# Editing a minibinder against a Nocardiopsis DUF3168 protein

The binder covered a patch of β-strands and neighbouring loops on its target, a DUF3168 domain-containing protein from Nocardiopsis. The strands offered mostly nonpolar side chains, while the loops mixed nonpolar and charged side chains with backbone groups available for hydrogen bonding. Nothing was measured in the laboratory: every structure and every effect on binding was computed.

Target sequence: MGIATSATSYPAVTDALIAGFGAAPDLSGVQIIDGPPTRNVTLEPDVIVVGFSTERPAMEVTQSEQNLAATRDREDYDLVCLASSWRGESGVKAVRDRCAALVDAMNQVLIADRRLGGACLHARLSVHSVAPIQTDTGPCCTAEVLISINALTKR

Starting minibinder, 79 residues: SSELEELILAAVRNPEMRERLRRIFEEQPTAKEVMEMAVRALWAGESVHAVLEEHGKKISGEVELWIRLLLPKLRHPPR

Helix 5 of the binder supplied most of the starting interface. Its L65 lay among target P37, L43, V49, F52 and L82, its G61 made a backbone hydrogen bond with target V41, and its K73 formed a salt bridge with target E55. From helix 4, binder V48, H49 and L52 gathered around target W86, and from helix 2, binder M17 touched target F52 and T54. Each mutant was made from the best design so far, called the baseline, and compared with it.

1. The edit W66H replaced a helix 5 tryptophan that rested on target F52 and T54. Should it be adopted, the prediction ran, the target would be held about equally tightly. Histidine kept only the T54 contact, while binder M17 reached target R56 and binder R68 lost its hydrogen bond to target P45. The large indole ring therefore seemed dispensable in this setting. The starting design remained the baseline.

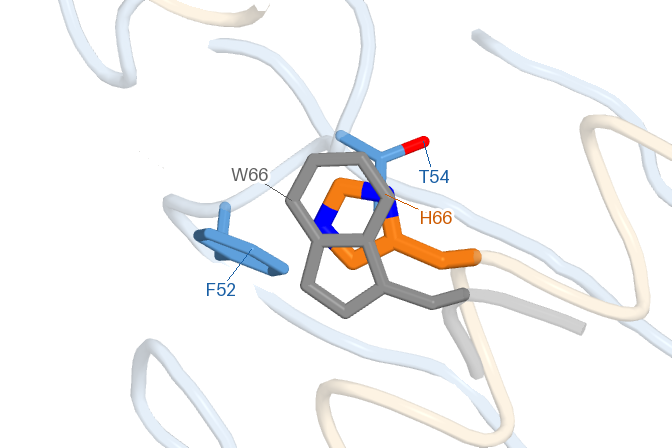
W66H is shown near target F52 and T54, with the old side chain in gray, the new one in orange and target residues in blue. The close-ups each come from a single predicted structure, whose polar contacts are dashed; some don't hold up in repeat predictions, and the text doesn't count them.

2. E64Q put an amide in place of a helix 5 carboxylate, on a side chain that lay against target L43. With this edit, the modelled complex seemed more tightly bound. Glutamine kept the contact and added a hydrogen bond to the L43 backbone, and binder G61 gained a backbone hydrogen bond with target T38. An amide can donate a hydrogen bond to a backbone carbonyl whereas a carboxylate cannot, which probably explained the gain. E64Q was carried forward.

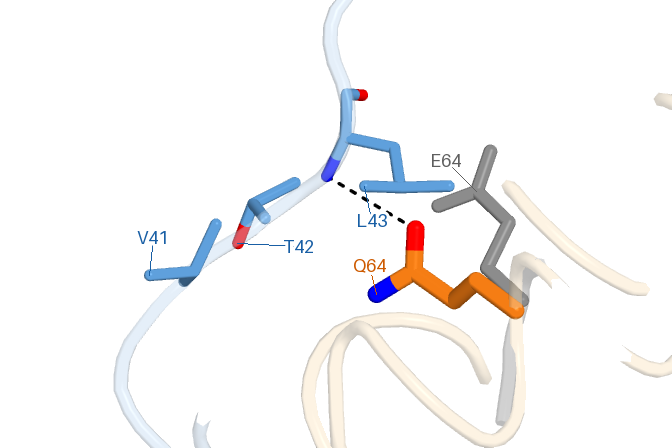
E64Q is shown beside target V41, T42 and L43.

3. L69M changed a helix 5 leucine seated on target T54, L82 and T142. The mutant was predicted to gain a great deal of affinity. Methionine retained those partners and also reached target E55, although binder L42 lost touch with target I133. Its longer, unbranched side chain presumably fitted better between strands and loop while staying nonpolar. The baseline now carried E64Q and L69M.

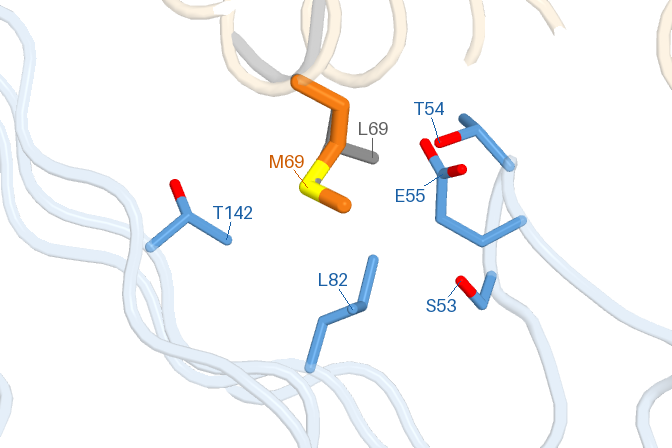
L69M is shown among target S53, T54, E55, L82 and T142.

4. R20E reversed the charge of a helix 2 arginine that, in the baseline, leaned on target F52. There was reason to expect much weaker binding. Glutamate found no lasting partner, and binder M17 also left F52, although binder Q28 met target R39. Arginine can lay its long chain and flat, cationic end against an aromatic ring, a role that glutamate probably could not fill. The edit was dropped.

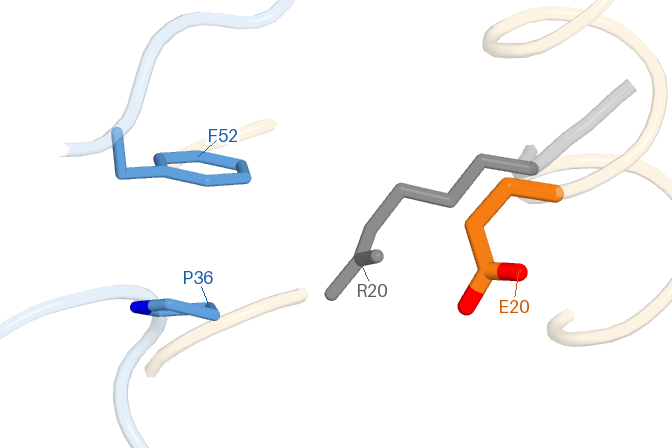
R20E is shown with target P36 and F52.

5. Q64F placed an aromatic ring where the helix 5 glutamine touched target L43 and bonded to its backbone. Against the baseline, computed binding was far weaker. Phenylalanine still touched L43 but made no hydrogen bond. Since glutamate had also made contact without that bond, the position appeared to reward a donor more than mere contact or the absence of charge. Q64 was retained.

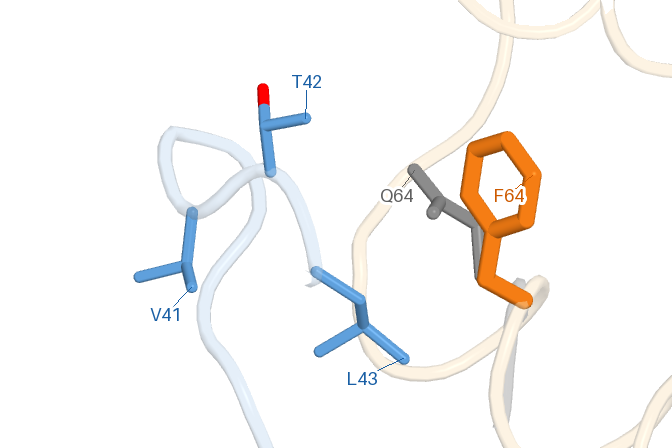
Q64F is shown beside target V41, T42 and L43.

6. R68L altered a helix 5 arginine that lay against target L43, S84, W86 and C140 and hydrogen-bonded to S84 and the backbone of E44 and P45. Were the edit adopted, the target was expected to be held much more weakly. Leucine only grazed L43, S84 and C140, and a firmer contact between binder S47 and target T137 did not compensate. A short hydrocarbon apparently lacked both the reach and the donors to link strand and loop. The baseline stood.

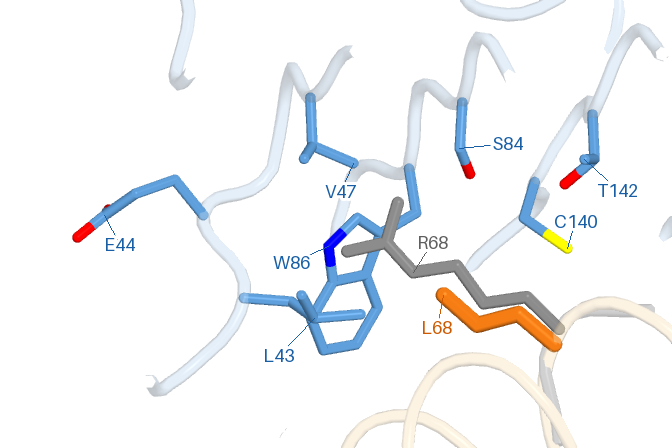
R68L is shown among target L43, E44, V47, S84, W86, C140 and T142.

7. L71V shortened a helix 5 leucine that touched target I133. With valine there, the predicted complex seemed far more loosely bound. The new residue made no consistent contact with the target. It was probably too short to reach I133, and its β-branching may also have suited the helix less well. Leucine was kept.

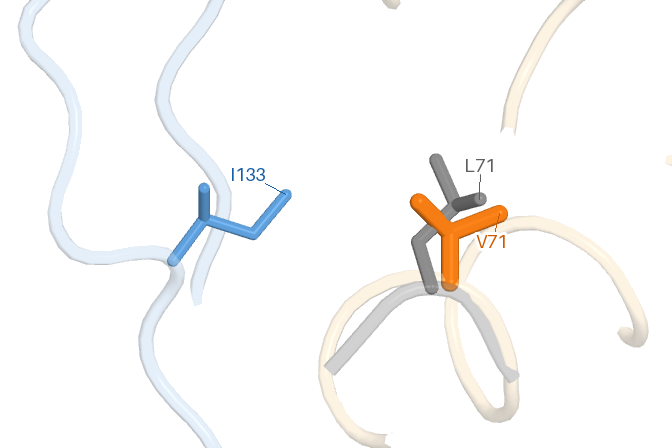
L71V is shown with target I133.

8. R68E put an acid in place of the helix 5 arginine that linked target S84 to the backbone of E44 and P45. This mutant was predicted to lose much affinity. Glutamate bonded to S84 and touched target W86 and C140, but lost L43 and the backbone bonds; binder M17 also moved from target F52 to R56. Bonding to S84 thus seemed insufficient without a donor for the loop's carbonyls. The edit was not kept.

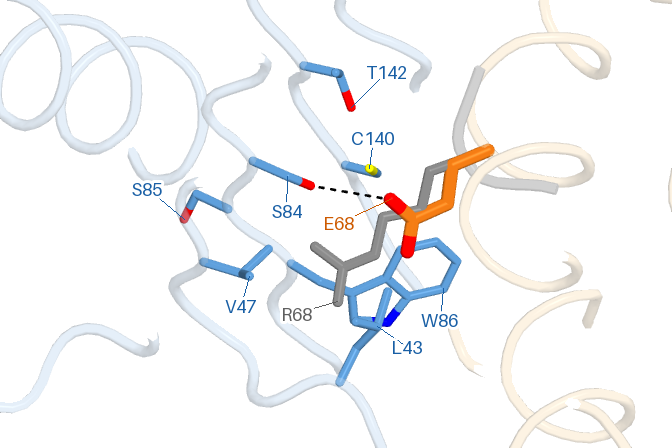
R68E is shown among target L43, V47, S84, S85, W86, C140 and T142.

9. R20G removed the helix 2 side chain that rested on target F52. The expectation from modelling was that binding would be much weaker. Glycine had no stable contact, and binder M17 again lost F52, while binder L42 regained target I133. Glycine may have loosened the helix, but the similar result with glutamate pointed to lost packing around F52 as the shared cause. R20 stayed.

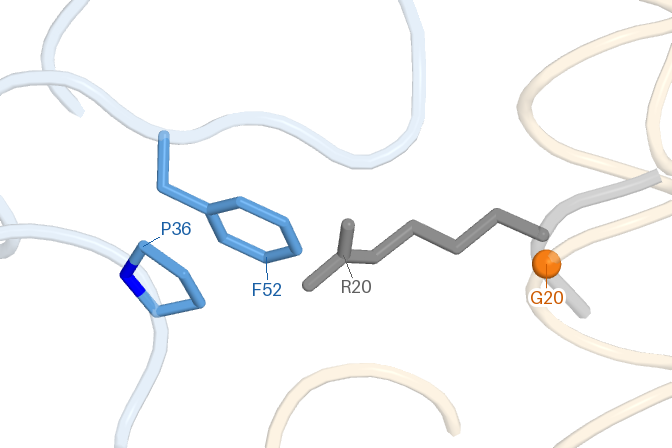
R20G is shown with target P36 and F52.

10. R68Q substituted a neutral amide for the helix 5 arginine that spanned target L43, E44, P45, S84, W86 and C140. Relative to the baseline, predicted binding was weaker, though the loss was smaller than with leucine or glutamate. Glutamine kept only the S84 bond and the C140 contact. Binder V48 lost target W86, and binder M17 traded target F52 for R56. An uncharged polar group was perhaps easier to accommodate, but none of these replacements bonded to the loop backbone. The baseline was unchanged.

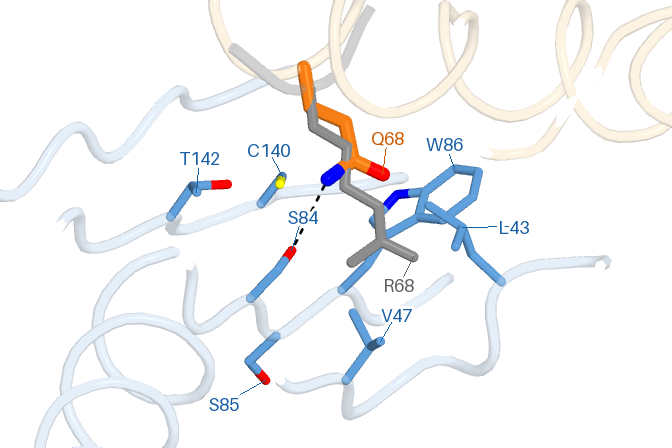
R68Q is shown among target L43, V47, S84, S85, W86, C140 and T142.

11. S47L enlarged a loop serine, just before helix 4, that only brushed target T137. Should leucine be adopted, the target would be held far more weakly, according to the prediction. The mutant could not be placed reliably on the target, so its contacts offered no explanation. Serine often caps the start of a helix, and either losing that role or adding bulk might have mattered. The edit was set aside.

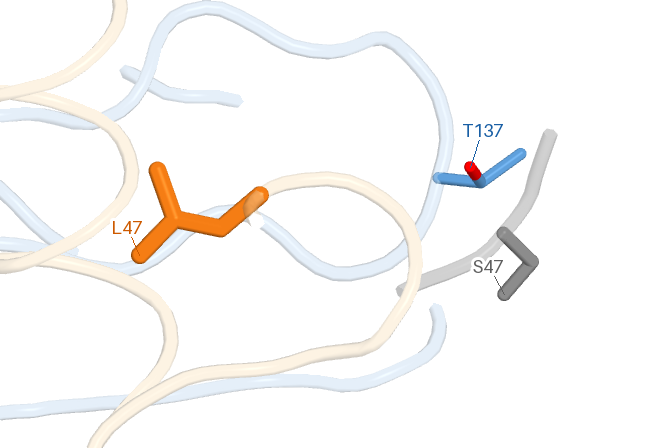
S47L is shown near target T137, with the mutant laid onto the earlier design's pose.

12. E62R reversed the charge of a glutamate early in helix 5 that touched target P37 and F52 and shared a backbone hydrogen bond with P37. With this edit, the computed complex seemed much more loosely bound. Arginine kept the packing but lost the bond. Binder M17 shifted from F52 to target E55 and R56, binder R20 left F52, and binder M69 left E55. These scattered changes suggested that glutamate helped to seat both helices. E62 was retained.

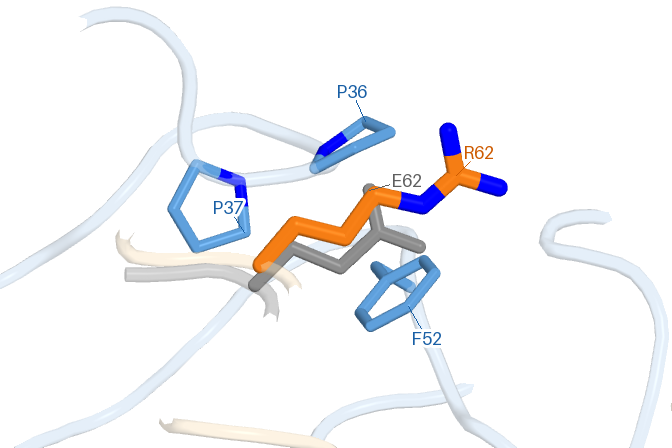
E62R is shown beside target P36, P37 and F52.

13. E62V put a small, branched hydrocarbon at the same position, where glutamate met target P37 and F52. The mutant was expected to suffer a large loss of affinity. Valine touched only F52, binder G61 lost its bond with target V41, and binder M17 and R20 left F52. Instead, M17 met target E55 and R56, and binder N14 bonded to the E55 backbone. A neutral residue had disturbed the interface much as arginine had, implicating the loss of glutamate itself. The baseline stood.

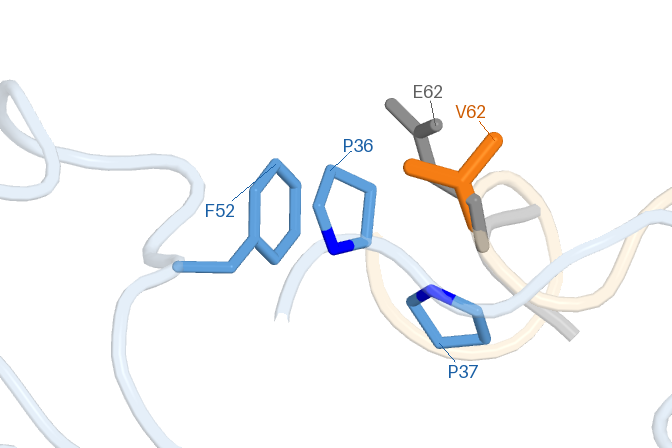
E62V is shown beside target P36, P37 and F52.

14. E62K exchanged that glutamate, with its contacts to target P37 and F52, for a flexible, cationic lysine. There were grounds to predict far weaker binding. No dependable bound arrangement emerged, so the cause could not be read from contacts. An acidic residue tends to stabilize the amino-terminal end of a helix, which offered one possible reason for all the results at this position. The edit was dropped.

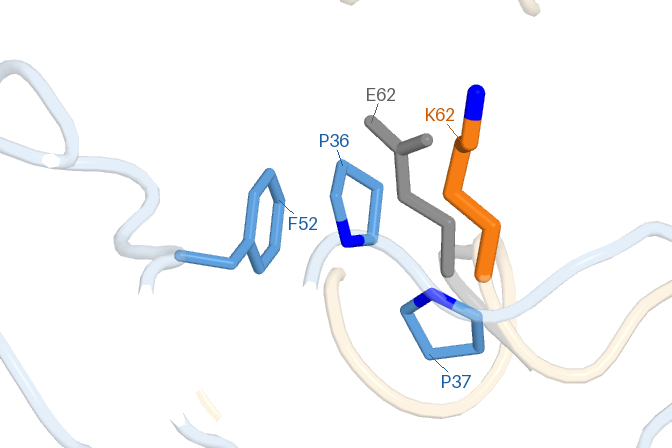
E62K is shown with target P36, P37 and F52.

15. P72N replaced a helix 5 proline that sat on target A131 and I133. Compared with the baseline, modelled binding was weaker. Asparagine kept I133 but lost A131, while binder Q28 gained a hydrogen bond to target R39. The compact, nonpolar proline ring probably matched this small hydrophobic patch better than an amide did. Proline was kept.

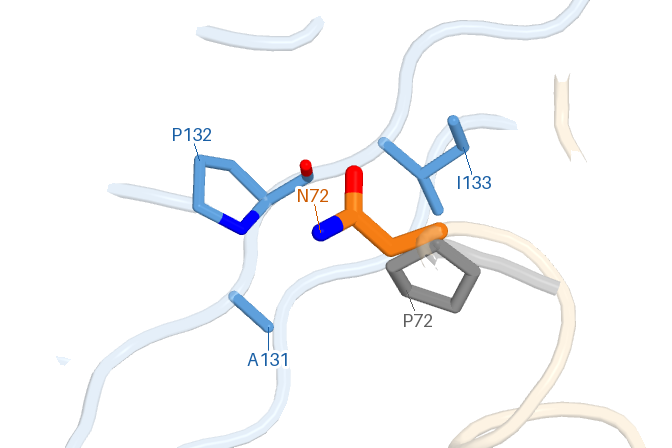
P72N is shown near target A131, P132 and I133.

16. W66Y put a phenol ring in place of the helix 5 tryptophan, which in this baseline touched only target T54. Were it adopted, the target was predicted to be held much more weakly. Tyrosine still touched T54, and binder L42 gained target I133, so the contacts did not explain the loss. Histidine had been tolerated, albeit in the starting design, so a simple need for a large ring seemed unlikely. The edit was not carried forward.

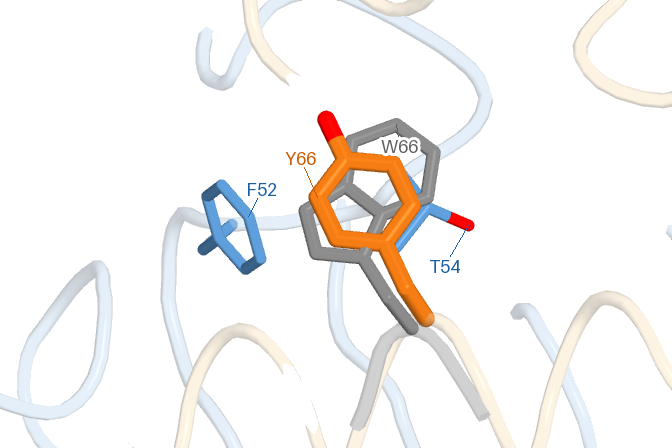
W66Y is shown near target F52 and T54.

The best design overall was the third mutant, which combined E64Q and L69M. It was predicted to bind far better than the starting design, and its interface was modelled with confidence.

Final sequence: SSELEELILAAVRNPEMRERLRRIFEEQPTAKEVMEMAVRALWAGESVHAVLEEHGKKISGEVQLWIRMLLPKLRHPPR

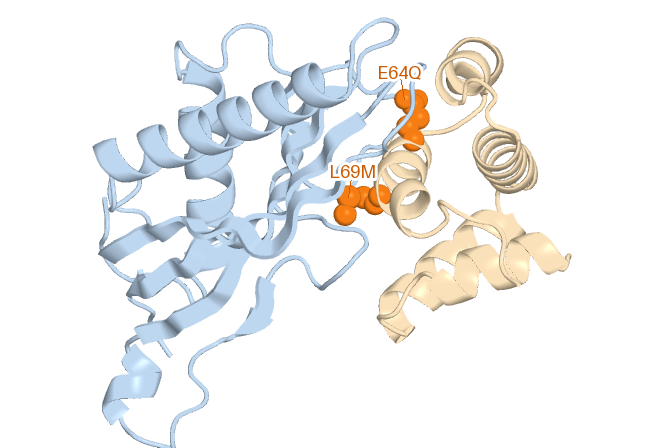
The whole final complex is shown with the target in pale blue, the binder in pale orange and the side chains from E64Q and L69M as orange spheres.

The predictions favored a binder whose helix 5 combined nonpolar packing with hydrogen bonds to the target's loop backbone. On the binder, this meant glutamine at 64 as a donor to target L43, methionine at 69 to reach across target T54, E55, L82 and T142, and arginine at 68 to link target S84 with E44 and P45. They also favored glutamate at 62 beside target P37, arginine at 20 on target F52, and nonpolar leucine at 71 and proline at 72 against target I133. Binder M17, S60, G61, L65, K73 and the helix 4 residues around target W86 completed the interface, but were never edited, so their preferences remained unknown.

The predictions disfavored replacing the donors at binder positions 64 and 68 with hydrocarbons, reversing or removing the charges at 20, 62 and 68, shortening 71, and putting asparagine at 72. Leucine at 47 and tyrosine at 66 were also disfavored, a reminder that a residue with little direct contact was not necessarily free to change.